Client: What are the two sequences?

Consultant: The target is an HPt domain-containing protein from the Acinetobacter calcoaceticus/baumannii complex: MYKDFIINQIESSIKNMEDALSLDSKFNQQRQLNETMHYAKGLVTGLGLANVIDLNEYKMYIEDISDQHSALLEKIASNVLGKV

The starting binder is an antibody Fv, with heavy (HC) and light (LC) chains each numbered sequentially: VH: QVQLQQSDAELVKPGASVKISCKASGYGTNVTFMHWVKQKPEQGLEWIGYINITRGKAKYNEKFKGKATLTADKSSSTAYMQLNSLTSEDSAVYFCKMQSDGYWGQGTTLTVSS VL: DIVMTQSQKFMSTSLGNRVSVTCKASQNINRYVAWFQQKPGQSPKTLIYSASIRHSGVPDRFTGSGSGTDFTLTINNVQSEDLAEYFCQQSSDFPLTFGGGTKLEIK

Predicted complex (target, then binder):
């Protein structure tokens, strides 16, 4: 139960990165993407330092967040969200 | 109380493929990472890889690249492992294991026999 | 790959005794080791993670210790239900690797 709550918080922070795609300019999309990425990394880092998640779990989440950031940034750059 | 329920034992012929499932259930089961582990009789445990159930990305032990393919269905909290080009060396018990909380599935016995 | 070595493949003890299972890593893995118990015919069960932290529901008689390369699982007041195989696993780097196991017999 406690661990499920922690996992839900981490997943919500990563899912929030996708919200950047709903903004109507590339500048705002990229700014929101970076802000939400830093929030997610900060959350995972804090949980790792507090031993709430172990080192492997921390590394797996950091890689997950970085991959998600790269994928979303690529969508923003390619104009997938709007007129191409 | 989280439970990992794996699919039933499989008896298959060499050269076939098999797909083993691992469903997470229980109160508040938001499982992100699922590991897969191989155990042969009288041999140790071998880590196959993990799948990110939420985003579908897998990481593999180099030894199992090409042999195993990990996938997931987020909506059902189910991870899958497909094993290809089966030989007798693939006969083993296969476990799924949650990263968080360290719960293990009950195991799926695979027998590859001619 | 990080090699995890359990030098004792078999150990025998009597009820109530204290037994120690050792595990050695081929390189410094800090505290990033887990211990699992596998009873005959069952799946593994997590006992210890991060070298010394007991998993939920694990009795206090199981303790983990060590850091760096040398790790120990200690079972105090051994009970008949402790008949099992014990594995260490490193979680410092991929691929994750397991020790070869130590079978504990109760006699």
């Amino acid at each position: 139960m406690y661990k499920d709550f922690i996992i839900n918080q981490i997943e919500s922070s990563i899912k929030n990165m996708e919200d950047a795609l709903s903004l109507d300019s590339k500048f705002n999309q990229q700014r929101q993407l970076n802000e939400t990425m830093h929030y997610a990394k900060g959350l995972v880092t804090g949980l790792g330092l507090a031993n709430v998640i172990d080192l492997n779990e921390y590394k797996m989440y950091i890689e997950d967040i970085s991959d998600q950031h790269s994928a979303l940034l690529e969508k923003i750059a390619s104009n997938v969200l709007g007129k191409v | 109380q989280v439970q990992l329920q794996q699919s039933d034992a499989e008896l298959v012929k060499p050269g076939a493929s098999v797909k083993i499932s691992c469903k997470a259930s229980g109160y508040g089961t938001n499982v992100t990472f699922m590991h897969w582990v191989k155990q042969k009789p009288e041999q140790g445990l071998e880590w196959i890889g993990y799948i990110n159930i939420t985003r579908g990305k897998a990481k593999y032990n180099e030894k199992f690249k090409g042999k195993a393919t990990l996938t997931a269905d987020k909506s059902s909290s189910t991870a899958y492992m497909q094993l290809n080009s089966l030989t007798s060396e693939d006969s083993a018990v296969y476990f799924c294991k949650m990263q968080s909380d360290g719960y293990w599935g009950q195991g799926t016995t695979l027998t590859v026999s001619s | 790959d990080i090699v995890m070595t359990q030098s004792q493949k078999f150990m025998s003890t009597s009820l109530g005794n204290r037994v120690s299972v050792t595990c050695k890593a081929s390189q410094n893995i800090n505290r990033y080791v887990a211990w699992f118990q596998q009873k005959p015919g069952q799946s593994p069960k997590t006992l210890i993670y991060s070298a010394s932290i007991r998993h939920s529901g694990v009795p206090d008689r199981f303790t983990g210790s060590g850091s760096g390369t040398d790790f120990t699982l200690t079972i105090n007041n051994v009970q008949s239900e402790d008949l099992a195989e014990y594995f260490c696993q490193q979680s410092s780097d991929f691929p994750l690797t397991f020790g070869g196991g130590t079978k504990l017999e109760i006699k």

Client: Where is the site?

Consultant: It is a largely helical, acidic surface spanning the target's Tyr2 to Ile14 and Gly48 to Ala71. Every structure and effect on binding here comes from computation, not experiment. Each variant is compared with the baseline, the best design so far.

Client: What do HC Thr32→Arg and LC Ser91→Gly do?

Consultant: They are predicted to stabilize the complex, and become the baseline. In CDR-H1, threonine's hydrogen bonds to target Glu11 and Tyr61 give way to arginine lying against Glu11 and Ile14 and forming a salt bridge with Asp64. In CDR-L3, glycine bonds backbone to backbone with target Leu55 and Asn56, perhaps because losing the side chain allows a closer approach. The pose also shifts, so credit is hard to assign.

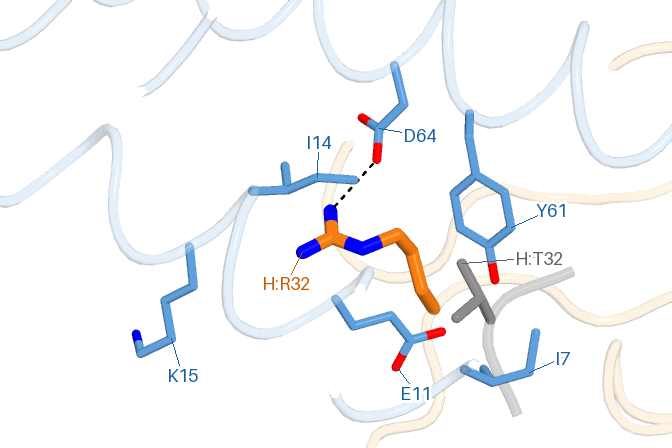
HC Thr32→Arg near target Glu11, Ile14, Tyr61 and Asp64, with the old side chain gray, the new one orange and target residues blue. Each close-up shows one of several predicted models, with close polar atoms joined by dashes; the text goes by what most predictions agree on, which may be fewer bonds.

Client: How about HC Phe33→Tyr with LC Tyr32→Ile?

Consultant: This variant is expected to be a much weaker binder. The phenylalanine rests on target Met60, Tyr61 and Asp64, and the CDR-L1 tyrosine on Asp54 and Leu55. With both replaced, no reliable pose emerges, leaving the cause unclear.

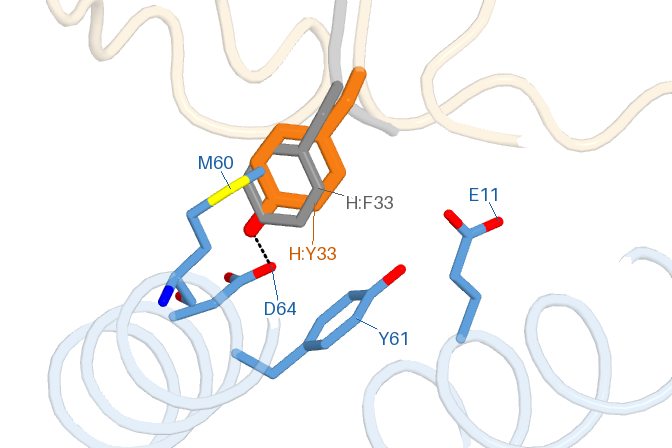
HC Phe33→Tyr with target Met60, Tyr61 and Asp64.

Client: And LC Ser50→Asp with LC Phe94→Tyr?

Consultant: The pair is predicted to destabilize the complex greatly. Aspartate loses serine's hydrogen bond to the target's Asn51 backbone. Tyrosine only grazes Met60, whereas phenylalanine sits against both it and Asn56. Extra negative charge near an acidic target, or a hydroxyl at a nonpolar contact, could be responsible.

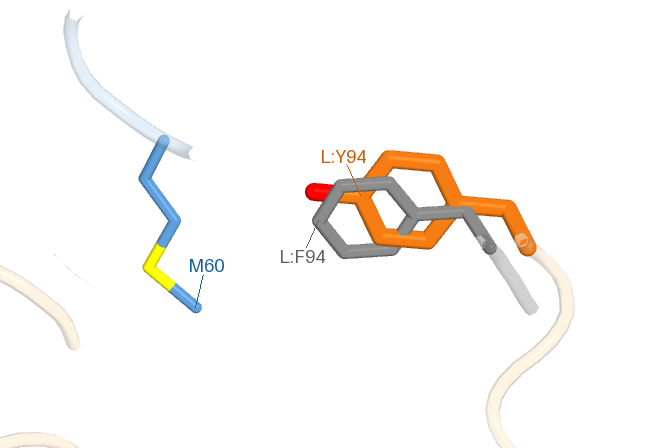
LC Phe94→Tyr beside target Met60, with the old binder superimposed on the new pose.

Client: What follows from HC Thr29→Ile and HC Asp101→Ser?

Consultant: Predicted stability hardly changes, so the baseline stands. Position 29 has little target contact either way. Serine in CDR-H3 gives up a salt bridge to target Lys3 but removes a negative charge near Glu57, and these effects may cancel.

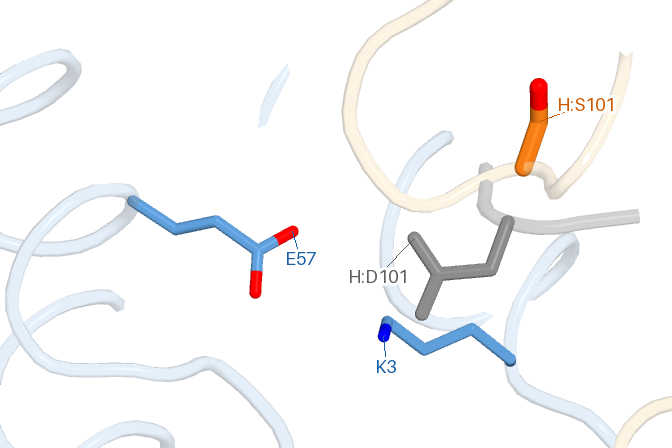
HC Asp101→Ser with target Lys3 and Glu57.

Client: What about HC Asp101→Glu with LC Tyr49→Phe?

Consultant: Expect a binder of similar strength. Glutamate keeps both the attraction to target Lys3 and the repulsion from Glu57. The framework phenylalanine still meets Lys3 and adds Met1, so the tyrosine's hydroxyl seems dispensable.

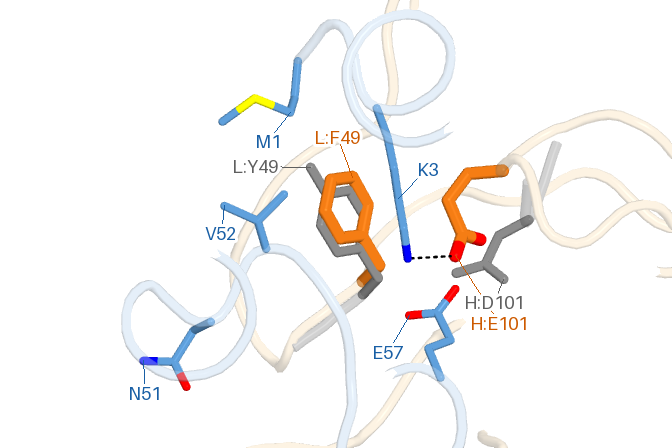
HC Asp101→Glu and LC Tyr49→Phe with target Met1, Lys3 and Glu57.

Client: How do HC Asn52→Val and LC Tyr32→Val fare?

Consultant: A weaker binder is expected. In CDR-H2, valine cannot make asparagine's hydrogen bond to target Asp64. The LC valine still reaches Asp54 but lets go of Leu55. Either loss could matter.

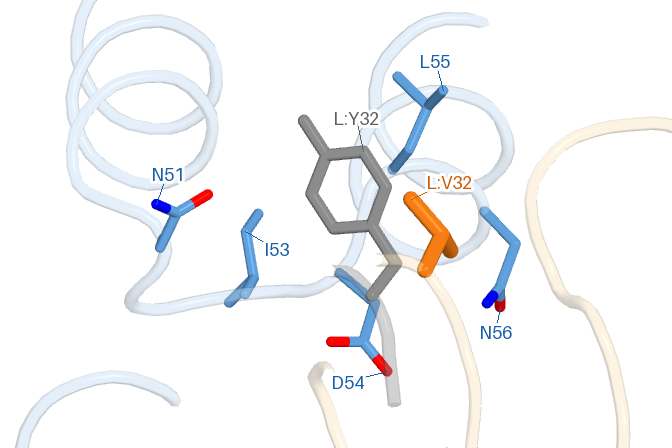
LC Tyr32→Val with target Asp54 and Leu55.

Client: And HC Ser100→Asp with LC Tyr49→His?

Consultant: Together they are predicted to destabilize the complex severely. Aspartate presses more closely on target Ile7 than serine does, but brings a charge to a hydrophobic residue with acidic neighbors, which is probably costly. Histidine also loses the tyrosine's contact with Lys3.

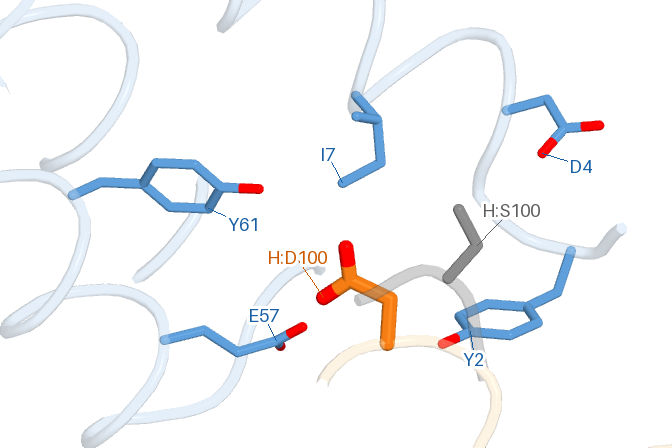
HC Ser100→Asp with target Asp4, Ile7 and Glu57.

Client: What happens with HC Phe33→Asn and LC Tyr32→Phe?

Consultant: Predicted stability stays about level. Asparagine retains only target Met60, while the LC phenylalanine preserves the contacts with Asp54 and Leu55. Since the isoleucine and valine variants both do worse, an aromatic ring may be what LC position 32 needs.

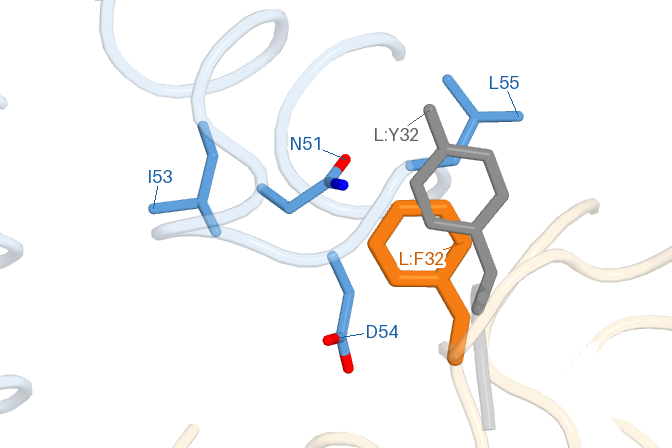
LC Tyr32→Phe with target Asp54 and Leu55.

Client: What do you make of HC Gly28→Asn with HC Gln99→Tyr?

Consultant: This variant is expected to be a stronger binder and becomes the baseline. Position 28 loses its backbone hydrogen bond to target Asn8. In CDR-H3, tyrosine keeps glutamine's contacts with Glu57 and Met60 and extends to Asp54 and Asn56, hydrogen bonding to both. A broad ring with a polar tip suits this mixed surface, making it the likelier contributor.

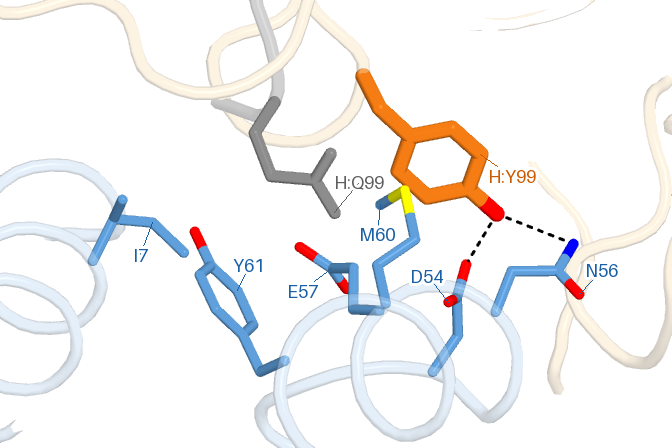
HC Gln99→Tyr with target Asp54, Asn56, Glu57 and Met60.

Client: And HC Arg55→Ile with LC Asp93→Glu?

Consultant: No real change in stability is predicted. Isoleucine lies against target Asp67 and Gln68, without arginine's hydrogen bond to the latter. Glutamate drops the salt bridge to target Lys59 but keeps the backbone bond to Asn56. Neither original side chain looks essential.

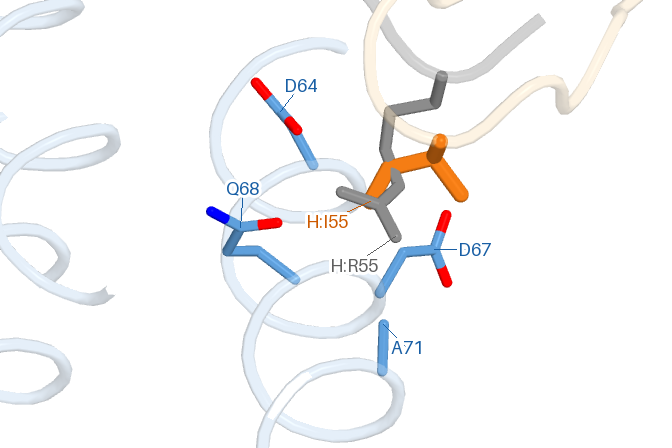
HC Arg55→Ile with target Asp67 and Gln68.

Client: What is the effect of HC Asp101→Leu with LC His55→Tyr?

Consultant: These mutations are predicted to stabilize the complex, and both join the baseline. By now the aspartate has lost its bridge to target Lys3 and sits near the like-charged Asp4. Leucine removes that repulsion and nestles against Lys3, Asp4 and Ile7. The CDR-L2 tyrosine brushes Lys3, where histidine has no lasting contact, and the backbone of HC Ser100 gains a hydrogen bond to Lys3.

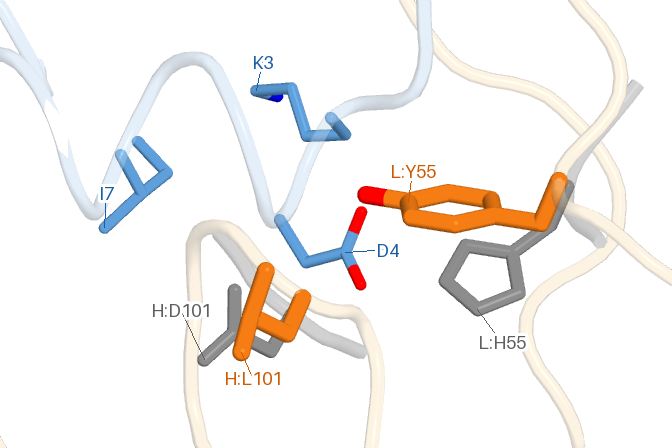
HC Asp101→Leu and LC His55→Tyr with target Lys3, Asp4 and Ile7.

Client: How about HC Asn28→Thr and HC Leu101→Glu?

Consultant: The variant is expected to be a comparable binder. Position 28 goes from marginal contact to none that persists. Glutamate keeps target Ile7, loses Lys3 and Asp4, and approaches the like-charged Glu11. The contacts don't explain why this costs so little, and it cautions against crediting leucine alone for the previous gain.

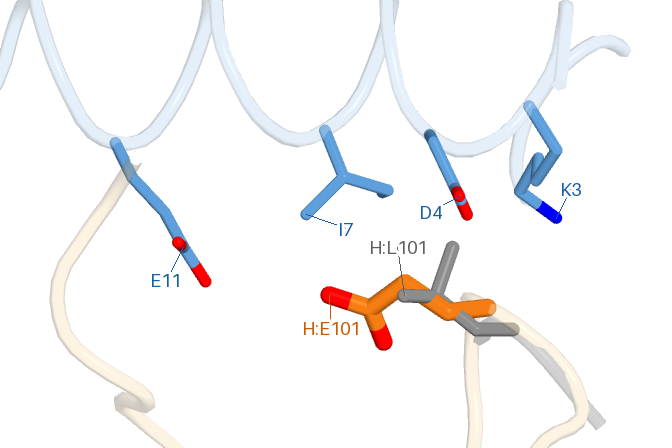
HC Leu101→Glu with target Lys3, Asp4, Ile7 and Glu11.

Client: What about HC Arg32→Thr with LC Arg31→Lys?

Consultant: The complex is predicted to be about equally stable. Threonine exchanges the salt bridge with target Asp64 for a hydrogen bond to Glu11, and lysine only skims Asn51, which the LC arginine rests against. HC Arg32 thus appears replaceable, hinting that LC Gly91 matters in the first gain.

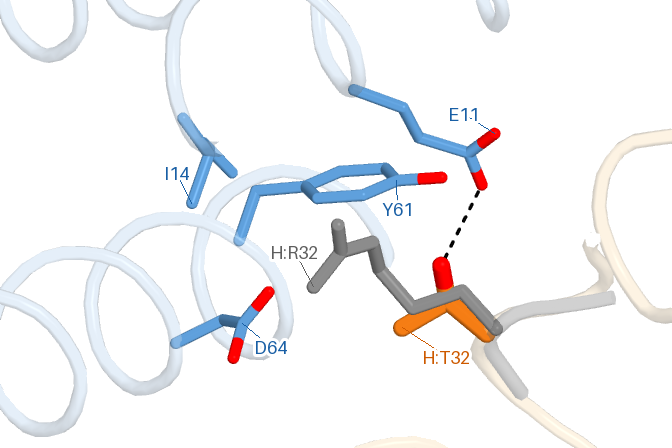
HC Arg32→Thr with target Glu11 and Asp64.

Client: And HC Phe33→Glu with LC Asp93→Thr?

Consultant: Neither a stronger nor a weaker binder is expected. Glutamate holds on to target Met60 but not Tyr61. Threonine keeps the backbone bond to Asn56 without the bridge to target Lys59, again suggesting that this charge pair is optional.

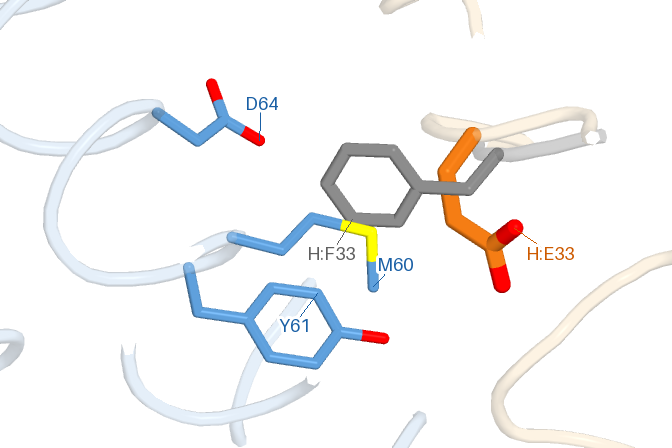
HC Phe33→Glu with target Met60 and Tyr61.

Client: What do HC Asn28→Gly and HC Tyr99→Gln do?

Consultant: Reverting them is predicted to destabilize the complex. Glutamine touches target Glu57, Met60 and Tyr61 but forfeits both hydrogen bonds to Asp54 and Asn56. Position 28 hardly meets Asn8 in either form, which points again to the tyrosine.

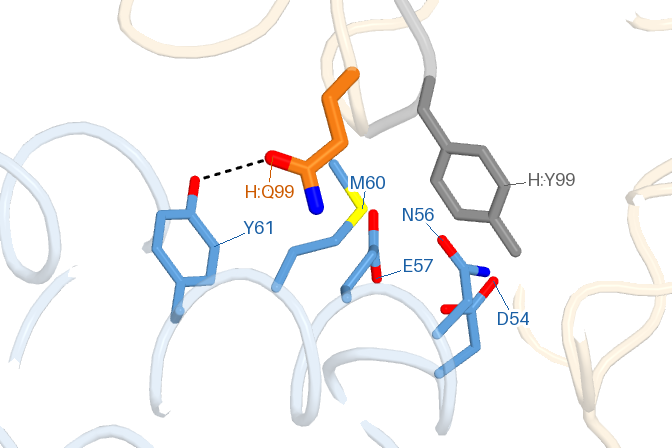
HC Tyr99→Gln with target Asp54, Asn56, Glu57 and Met60.

Client: And HC Lys59→Thr with LC Ser92→Leu?

Consultant: Predicted stability is essentially unchanged. Threonine loses the salt bridge to target Glu63. Leucine keeps the backbone bond to target Lys59 and adds contact with Leu55, possibly compensating.

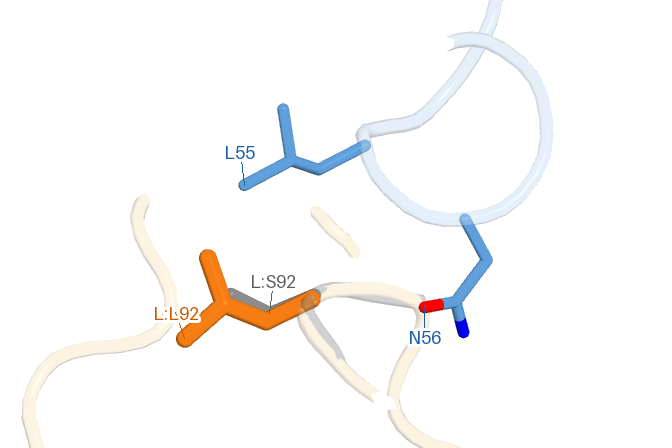
LC Ser92→Leu with target Leu55 and Asn56.

Client: Which design comes out best?

Consultant: The one carrying HC Gly28→Asn, Thr32→Arg, Gln99→Tyr and Asp101→Leu, plus LC His55→Tyr and Ser91→Gly. It is expected to be a much stronger binder than the start, with a confidently modelled interface: VH: QVQLQQSDAELVKPGASVKISCKASGYNTNVRFMHWVKQKPEQGLEWIGYINITRGKAKYNEKFKGKATLTADKSSSTAYMQLNSLTSEDSAVYFCKMYSLGYWGQGTTLTVSS VL: DIVMTQSQKFMSTSLGNRVSVTCKASQNINRYVAWFQQKPGQSPKTLIYSASIRYSGVPDRFTGSGSGTDFTLTINNVQSEDLAEYFCQQGSDFPLTFGGGTKLEIK

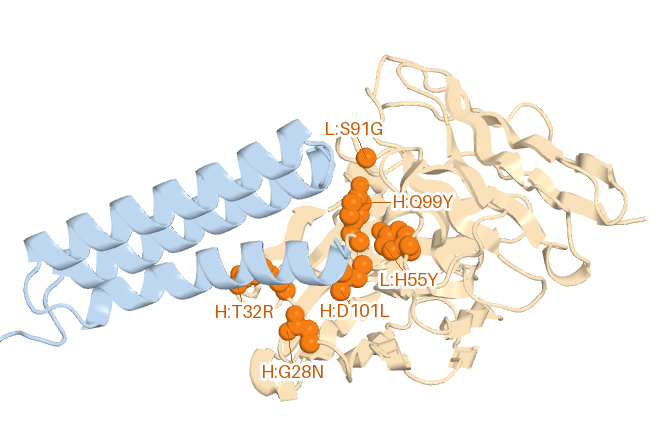
The final complex, with the target pale blue, the binder pale orange and side chains that differ from the start as orange spheres.

Client: So what does this target want?

Consultant: The predictions favor close contact with its Asp54 to Met60 stretch: tyrosine at HC 99 for packing and hydrogen bonds, an aromatic ring at LC 32, and glycine at LC 91 for backbone pairing. Near target Lys3, Asp4 and Ile7, they favor HC Leu101 together with LC Tyr55, although glutamate is tolerated at HC 101. Basic HC residues complement target Glu63, Asp64 and Asp67, but those at 32, 55 and 59 each appear replaceable.

It seems safest to keep HC Asn52, HC Ser100, LC Ser50, LC Phe94 and tyrosine or phenylalanine at LC 49. Avoid small branched side chains at LC 32 and aspartate at HC 100 or LC 50, and be wary of tyrosine at HC 33. Because the mutations all come in pairs, each single-position preference remains an inference.